The target is a DNA mimic protein DMP19 C-terminal domain-containing protein from Gammaproteobacteria, and the sequence here may be just one of its domains.

Target sequence: MSEIVESAFEEALEKLGLNGMDALSEQDKVVASIFALEAEVNNGGFDQFYYNSAGDLAYYVPQALRIIGAPKTAEITEKANSIFGENGPSRDHVLRSKQLQCLGDQYDEFLGELDDQFYEYPHDLYALLEQYLVKQS

Starting minibinder sequence: DDDDEIDAFMEIYAKALKKVAKLLKEDDVSEEEKRAKIELFDLVMDNMLLELAYRIRKSNDPESLKKLKPFLRELKRLRREVFRKQ

Computed backbone of the complex, before any changes:
């Protein structure tokens, strides 16, 4: 992992932990949300992403992906977020857990198909994120 | 070589998953505590997996890339099976 990407990620996570989501800059949200997306979906799919506290950033993921130039992946995440309706996934873990409970398992197959599309990696997210960070510096 | 890393990770993952599942079955484990233990497992595994998946993609080896999707699908299946039963 390049120093610029690793350093930006560590800084964003530190700010998130100390000061909460509202203290994050646009760059911090881009980095944190994309890492959260990739880590959670690779481990347990979109279901895991929404279930865990990292899903507080799910609302921002499509915008983050478009900012770095990953529109195909952004479309996948928009479709996944749509299971929550027009307002998208709540940024509040407690409220989002209730949203998931109400949805039950009716979207399991739909999300599983989107997981499979995500696993095709239509974009090199690491390279795009590195290019984005270089431009910001 | 990527096959060896995938197999090694699967072994680590399965062992960690079994340990957490045992902890979740202990008496007087609240739903809140279960959620916290599962999330801690995910945090640890997510970081290791992110780096492994990155190395597989960057190898540009067609055989290794072909294995990435079924590998990730199997991890999802194992986690879901074990934790949904808790």
């Amino acid at each position: 992992m390049s120093e610029i990407v690793e350093s930006a990620f560590e800084e964003a996570l530190e700010k998130l932990g100390l000061n909460g989501m509202d203290a994050l800059s646009e760059q911090d949200k881009v980095v944190a949300s994309i890492f959260a997306l990739e880590a959670e979906v690779n481990n347990g799919g979109f279901d895991q992403f929404y279930y865990n506290s990292a899903g507080d950033l799910a609302y921002y993921v499509p915008q983050a992906l478009r900012i770095i130039g990953a529109p195909k992946t952004a479309e996948i995440t928009e479709k996944a977020n749509s299971i929550f309706g027009e307002n998208g996934p709540s940024r509040d873990h407690v409220l989002r857990s209730k949203q998931l409970q109400c949805l039950g398992d009716q979207y399991d197959e739909f999300l599983g198909e989107l997981d499979d599309q995500f696993y095709e990696y239509p974009h090199d997210l690491y390279a795009l994120l590195e290019q984005y960070l270089v431009k910001q510096s | 070589d990527d096959d060896d890393e995938i197999d090694a990770f699967m072994e680590i993952y399965a062992k960690a998953l079994k340990k957490v599942a045992k902890l979740l079955k202990e008496d007087d484990v609240s739903e809140e505590e279960k959620r916290a233990k599962i999330e801690l497992f995910d945090l640890v595994m997510d970081n290791m997996l992110l780096e492994l998946a990155y190395r597989i993609r960057k190898s540009n080896d067609p055989e290794s890339l072909k294995k990435l999707k079924p590998f990730l699908r199997e991890l999802k299946r194992l986690r879901r099976e074990v934790f949904r039963k808790q």

The site is mostly helical. The binder's second helix runs along target residues F35 to S53 and also reaches H93, Y121 and Y126. Its third helix faces target Y119 and an acidic stretch comprising D108, D115, D116 and E120. Every structure and every change in binding described here is computed, not measured. All mutations are in the binder.

## Variant 1: Y13F+E39N+Y54L

For Y13F+E39N+Y54L, predicted affinity falls relative to the starting design. Originally, Y13 in helix 1 hydrogen-bonds to target N43, while in helix 2, E39 hydrogen-bonds to target S53 and Y54 rests against target Y126. The mutations remove a hydroxyl, a charge and an aromatic ring. Any could matter, but the variant has no reliable pose to examine, and we keep the starting design.

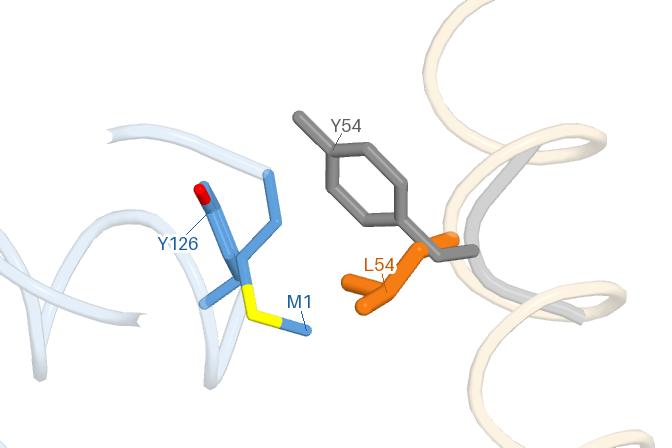
Y54L overlaid on the earlier pose near target M1 and Y126, with the old side chain gray, the new one orange and target residues blue. Dashes in these pictures mark polar contacts in a single prediction; the discussion ignores those that don't recur across predictions.

## Variant 2: D42N

Next is D42N, and the prediction is sharply reduced binding. D42, in helix 2, hydrogen-bonds to target N43 and N52 and touches Q48. It also sits near the like-charged target E40, so neutralizing it looks attractive. Yet the model cannot place the variant with confidence. Perhaps the neighboring amides need a pure hydrogen-bond acceptor, which aspartate is and asparagine is not. D42 stays.

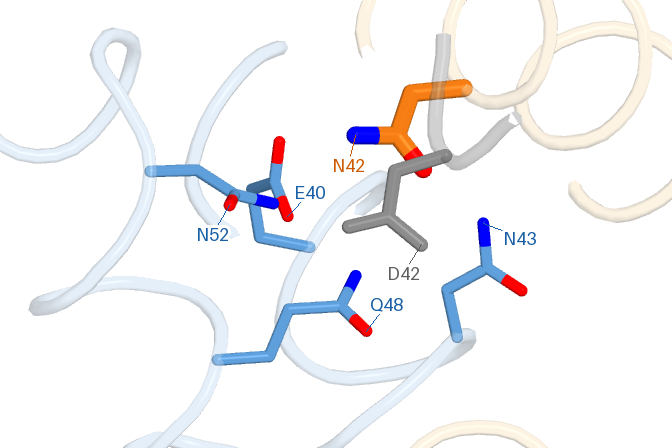
D42N with target E40, N43, Q48 and N52.

## Variant 3: D42E+R73Q+R80V

Swap in D42E+R73Q+R80V and the design is predicted to bind far more weakly. Glutamate keeps the charge at position 42 but moves it farther out. In helix 3, neither glutamine nor valine can reproduce the salt bridges from R73 to target D116 and from R80 to target D108. No dependable pose emerges and the effects cannot be separated, so the starting design stands.

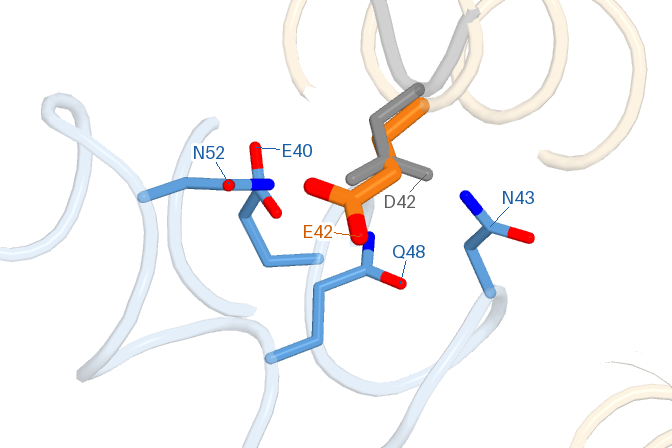
D42E overlaid on the earlier pose, beside target E40, N43, Q48 and N52.

## Variant 4: R35Q+R57M+L72H

With R35Q+R57M+L72H in place, the binder is expected to hold the target much more loosely. Beforehand, R35 hydrogen-bonds to target H93 and S97, R57 pairs with target E38, and L72 lies against target N42 and Y119. Losing positive charge beside an acidic target could hurt, as could a polar ring at position 72. The pose is too uncertain to say, and none of these mutations is kept.

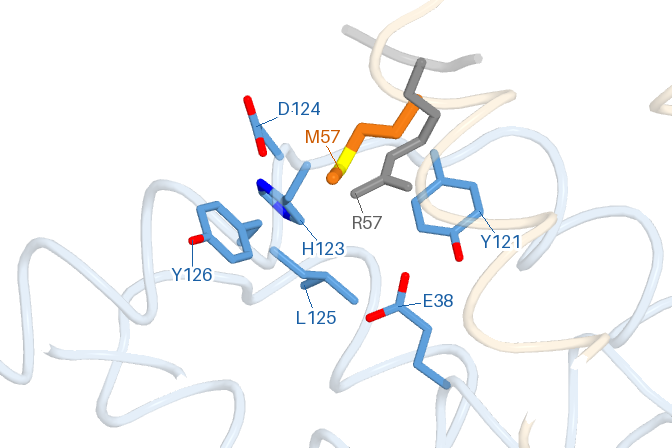
R57M overlaid on the earlier pose, among target E38, Y121, H123, D124, L125 and Y126.

## Variant 5: F83I

For F83I, predicted affinity rises. Neither side chain at this helix 3 position makes steady contact with the target, so the effect is presumably indirect, perhaps through how the helix settles. Binder R84 gains a salt bridge to target D47, L50 meets target A39, and R57 trades its pairing with target E38 for a hydrogen bond to N42. Binder Y13 and D42 lose some contact with target N43. This becomes the best design so far.

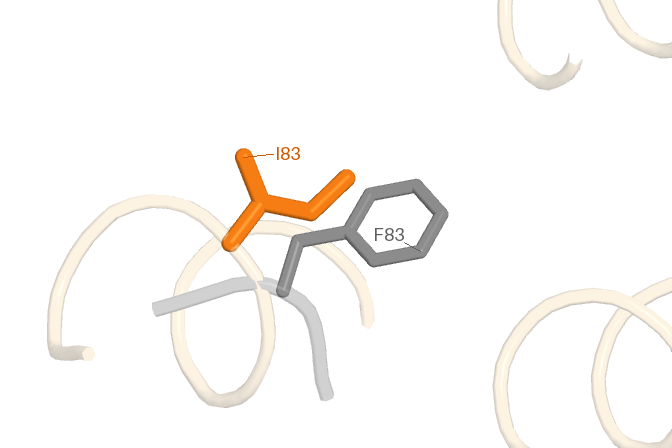
F83I, with no target residue close enough to be drawn.

## Variant 6: R57L

The predicted call on R57L is reduced binding compared with the best design so far. Leucine still leans on target Y121 from helix 2, but it cannot make arginine's hydrogen bond to target N42. Among other shifts, binder R84 loses its hold on target D47 and Y51. Nonpolar contact alone appears insufficient at position 57, so arginine remains.

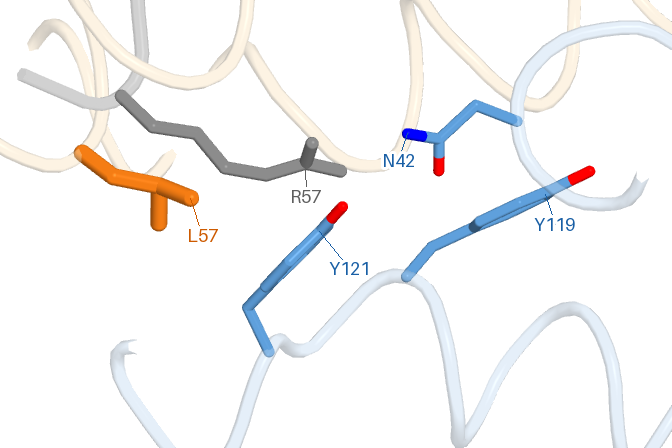
R57L near target N42, Y119 and Y121.

## Variant 7: L49T+R57V+R79N

Bring in L49T+R57V+R79N and the result is a much weaker predicted binder. In the best design so far, L49 covers target N42 and N43, R57 bonds to N42, and R79 bonds to target Q48. Each replacement is smaller and may fall short of its partner, although there is no trustworthy pose in which to check. The variant is dropped.

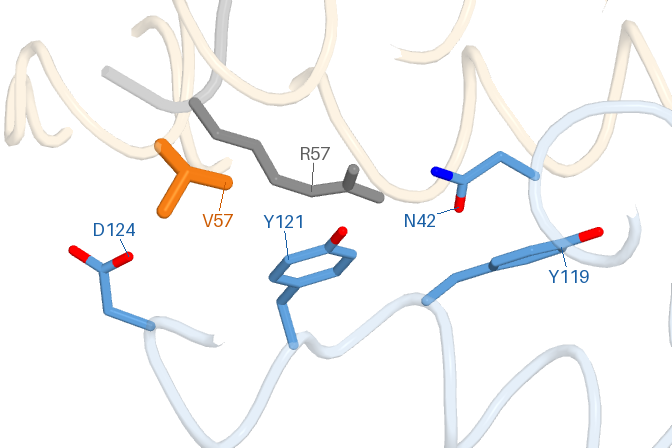
R57V with target N42, Y119, Y121 and D124.

## Variant 8: Y13H+E39Q+K76S

Once Y13H+E39Q+K76S is introduced, the modelled binding is far looser. Y13 had been hydrogen-bonding to target N43, E39 to the side chain and backbone of target S53, and K76 had formed a salt bridge with target D115. The replacements are all polar, but glutamine lacks glutamate's charge, and serine has neither lysine's charge nor its reach. The binder's placement is unresolved, no single cause can be identified, and we discard the set.

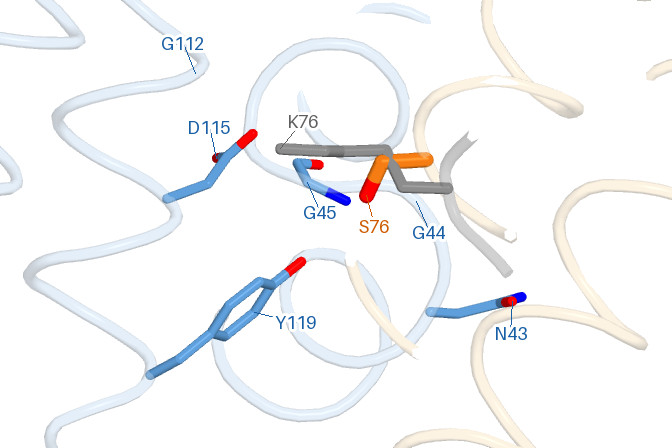
K76S overlaid on the earlier pose, with target N43, G44, G45, G112, D115 and Y119.

## Variant 9: E39Y+L72V+R84V

For E39Y+L72V+R84V, predicted affinity falls steeply. A bulky ring replaces the carboxylate that bonds to target S53, a shorter side chain faces target Y119, and the charge that pairs with target D47 disappears. Each is a plausible liability, but the model offers no convincing complex, and the best design so far is unchanged.

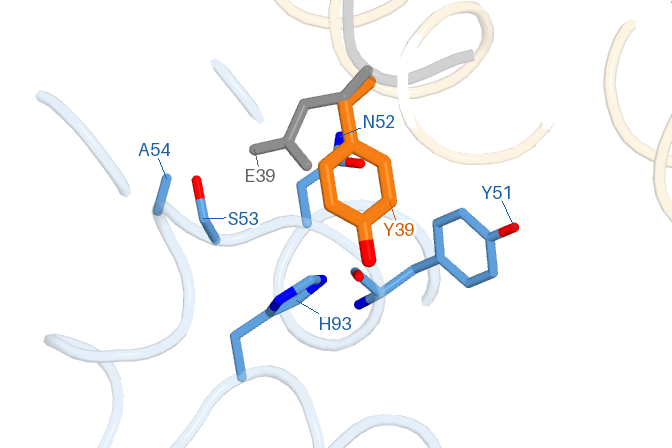
E39Y overlaid on the earlier pose, near target Y51, N52, S53, A54 and H93.

## Variant 10: K76R

On to K76R, where the prediction is greatly enhanced binding. Lysine at this helix 3 position touches target G44 and pairs with D115. Arginine keeps those contacts, adds a salt bridge to target D116, and hydrogen-bonds to the backbone of G112. Nearby, binder R73 settles against target D116 and Y119.

The charge is unchanged, so geometry is the likely explanation. Arginine's broad, flat guanidinium group donates hydrogen bonds over a wider span than lysine's amine, which suits a cluster of acceptors. K76R joins F83I in the best design so far.

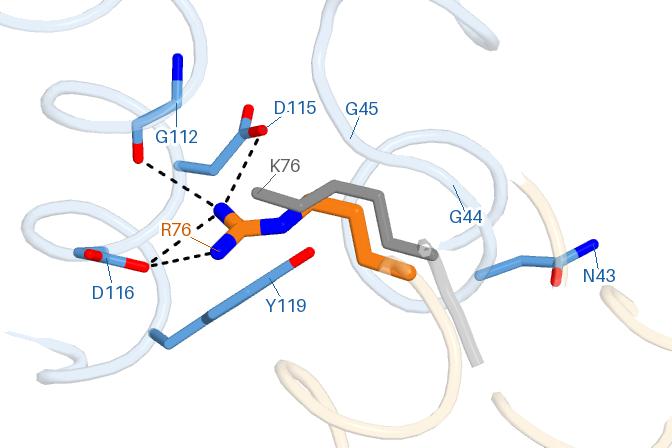
K76R among target N43, G44, G45, G112, D115, D116 and Y119.

## Variant 11: R79H

Swap in R79H and the design is predicted to bind about as well as the best design so far. Histidine, like arginine, rests on target Q48 from helix 3 and hydrogen-bonds to it, while binder R80 picks up a salt bridge to target D47. Because Q48 is neutral, a hydrogen-bonding partner may be all it needs. With no clear gain, R79 stays.

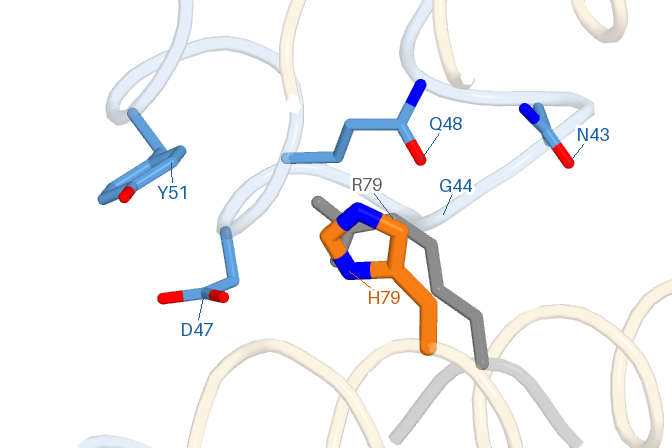
R79H beside target N43, G44, D47, Q48 and Y51.

## Variant 12: L75K

With L75K, the binder is expected to bind the target much as before. L75, in helix 3, only grazes target N43. Lysine reaches farther, hydrogen-bonding to the N43 side chain and the backbone of N42 and N43. These bonds bring no net benefit, possibly because they only repay the cost of stripping water from a charged group. Leucine is retained.

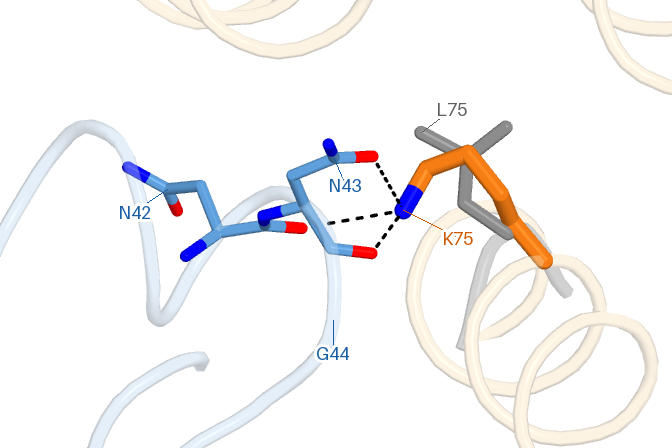
L75K with target N42, N43 and G44.

## Variant 13: L72N

For L72N, predicted affinity drops a long way. Asparagine still touches target N42 and Y119 from helix 3, but the binder's pose shifts. Binder D42 loses packing against target N52, L50 against F35, and K69 against D116. Leucine's nonpolar shape may seat the whole binder in a way that a small amide cannot. The mutation is not kept.

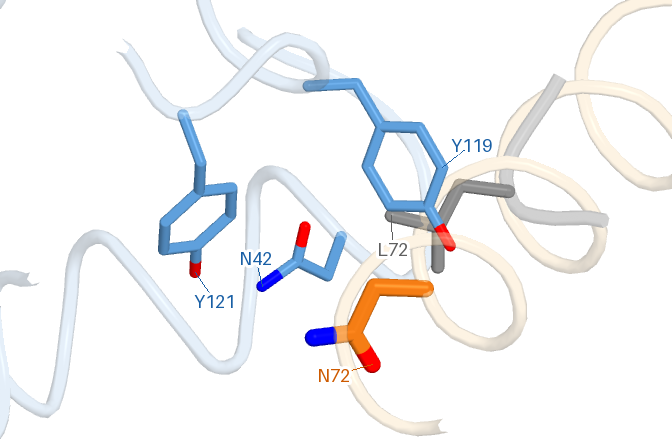
L72N against target N42, Y119 and Y121.

## Variant 14: R35H+Y54R+R79H

The predicted call on R35H+Y54R+R79H is enhanced binding. H35 keeps arginine's packing and backbone hydrogen bond with target Y51 but gives up the bonds to H93 and S97. R54 touches target Y126, as tyrosine did, and adds packing on F35 and salt bridges to E6 and E38. H79 holds target Q48 and also meets G44.

Placing a cation beside target glutamates is an appealing explanation, especially as R79H alone made little difference. However, neither Y54R nor R35H is tested alone, so the credit belongs to the combination. The whole set enters the best design so far.

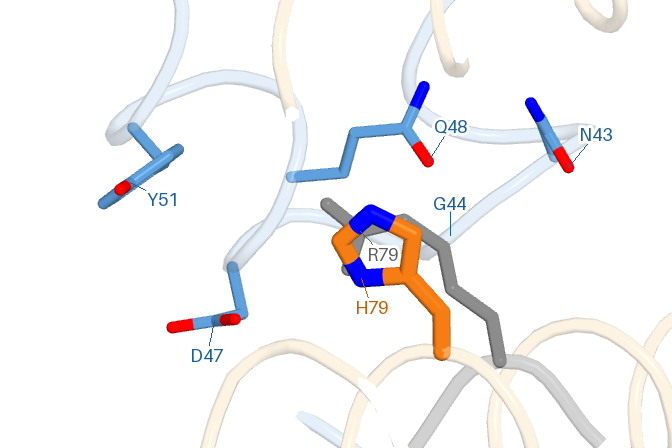
R79H in this combination, with target N43, G44, D47, Q48 and Y51.

## Variant 15: R84K

Put in R84K and the design becomes a far weaker predicted binder. Near the end of helix 3, R84 pairs with target D47 and lies against Y51. Lysine leaves both and pairs with target D108. Binder R80 also loses packing on D47, and H35 loses its bond to the Y51 backbone. Arginine's flat head probably matters here along with its charge, and we keep it.

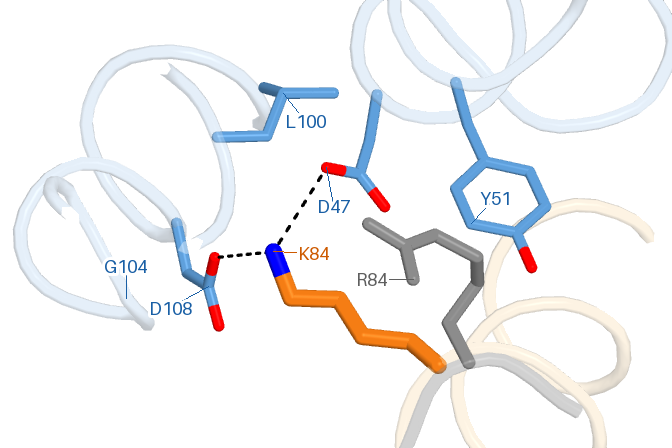
R84K near target D47, Y51, L100, G104 and D108.

## Variant 16: L75K

When L75K is added to the updated best design so far, the modelled binding is much looser. Lysine again turns a glancing contact with target N43 into hydrogen bonds, although this time it misses the N42 backbone, and binder H79 loses touch with target G44. These small differences do not explain so large a loss. A mutation tolerated in one background can evidently be costly in another, and L75 stays.

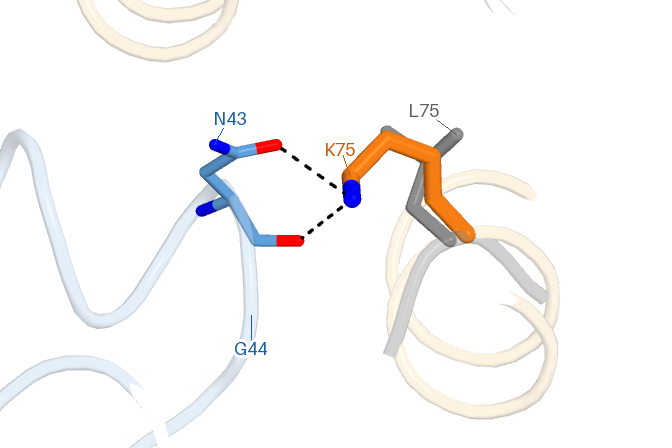
L75K in this background, beside target N43 and G44.

## Variant 17: L72Y

For L72Y, predicted affinity falls sharply. Tyrosine contacts target N42 and Y119, just as leucine does, but binder R57 loses its hydrogen bond to N42 and H35 loses its bond to the target Y51 backbone. The larger ring may disturb the fit. Since the smaller asparagine also fares badly, this spot seems selective for shape as well as nonpolar character. L72 is retained.

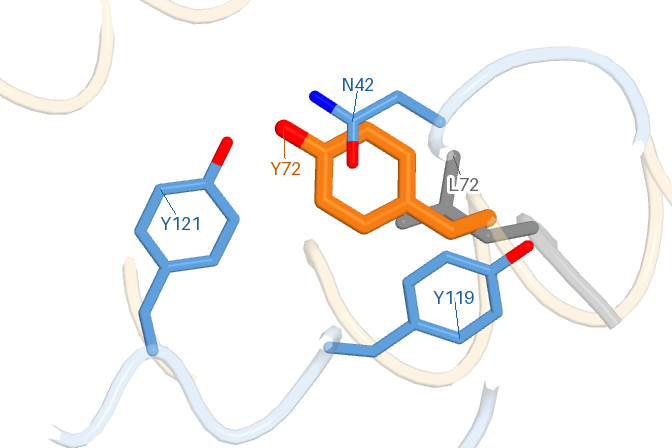
L72Y against target N42, Y119 and Y121.

## The resulting design and its interface

The best design overall is variant 14, which carries R35H+Y54R+K76R+R79H+F83I. It has a confidently modelled interface and is predicted to bind far better than the starting design.

Final sequence: DDDDEIDAFMEIYAKALKKVAKLLKEDDVSEEEKHAKIELFDLVMDNMLLELARRIRKSNDPESLKKLKPFLRELRRLHREVIRKQ

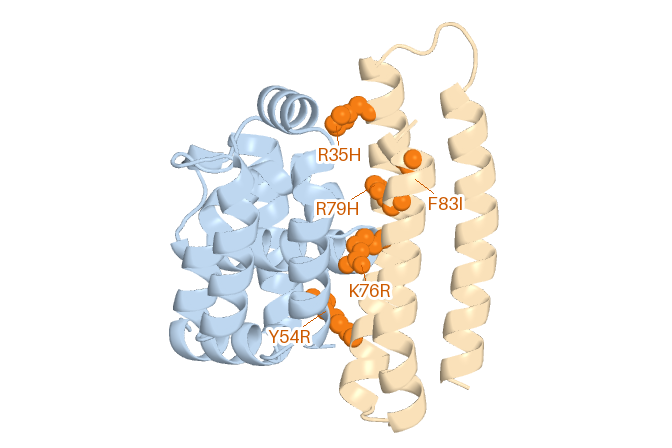
The whole final complex, with the target pale blue, the binder pale orange and side chains that differ from the start as orange spheres.

The predictions favor arginines facing this target's acidic patches. The clearest cases are binder R76, spanning target D115, D116 and the G112 backbone, and R84, holding target D47 and Y51. Lysine does much worse at both. Binder R54 pairs with target E6 and E38, and K69, R73 and R80 add salt bridges along helix 3, though their individual contributions are untested.

Around the target's asparagines, the predictions favor aspartate at binder position 42, arginine at 57 and leucine at 72. Binder E39 bonds to target S53, and every variant that replaces it loses ground, though always alongside other mutations. Histidine is accommodated at 35, against target Y51, and at 79, against Q48. Isoleucine is preferred to phenylalanine at 83 despite making no steady contact.

The predictions argue against neutralizing D42 merely because target E40 is close, against a purely nonpolar side chain at 57, against asparagine or tyrosine at 72, and against lysine at 75, whose extra hydrogen bonds never improve the modelled binding.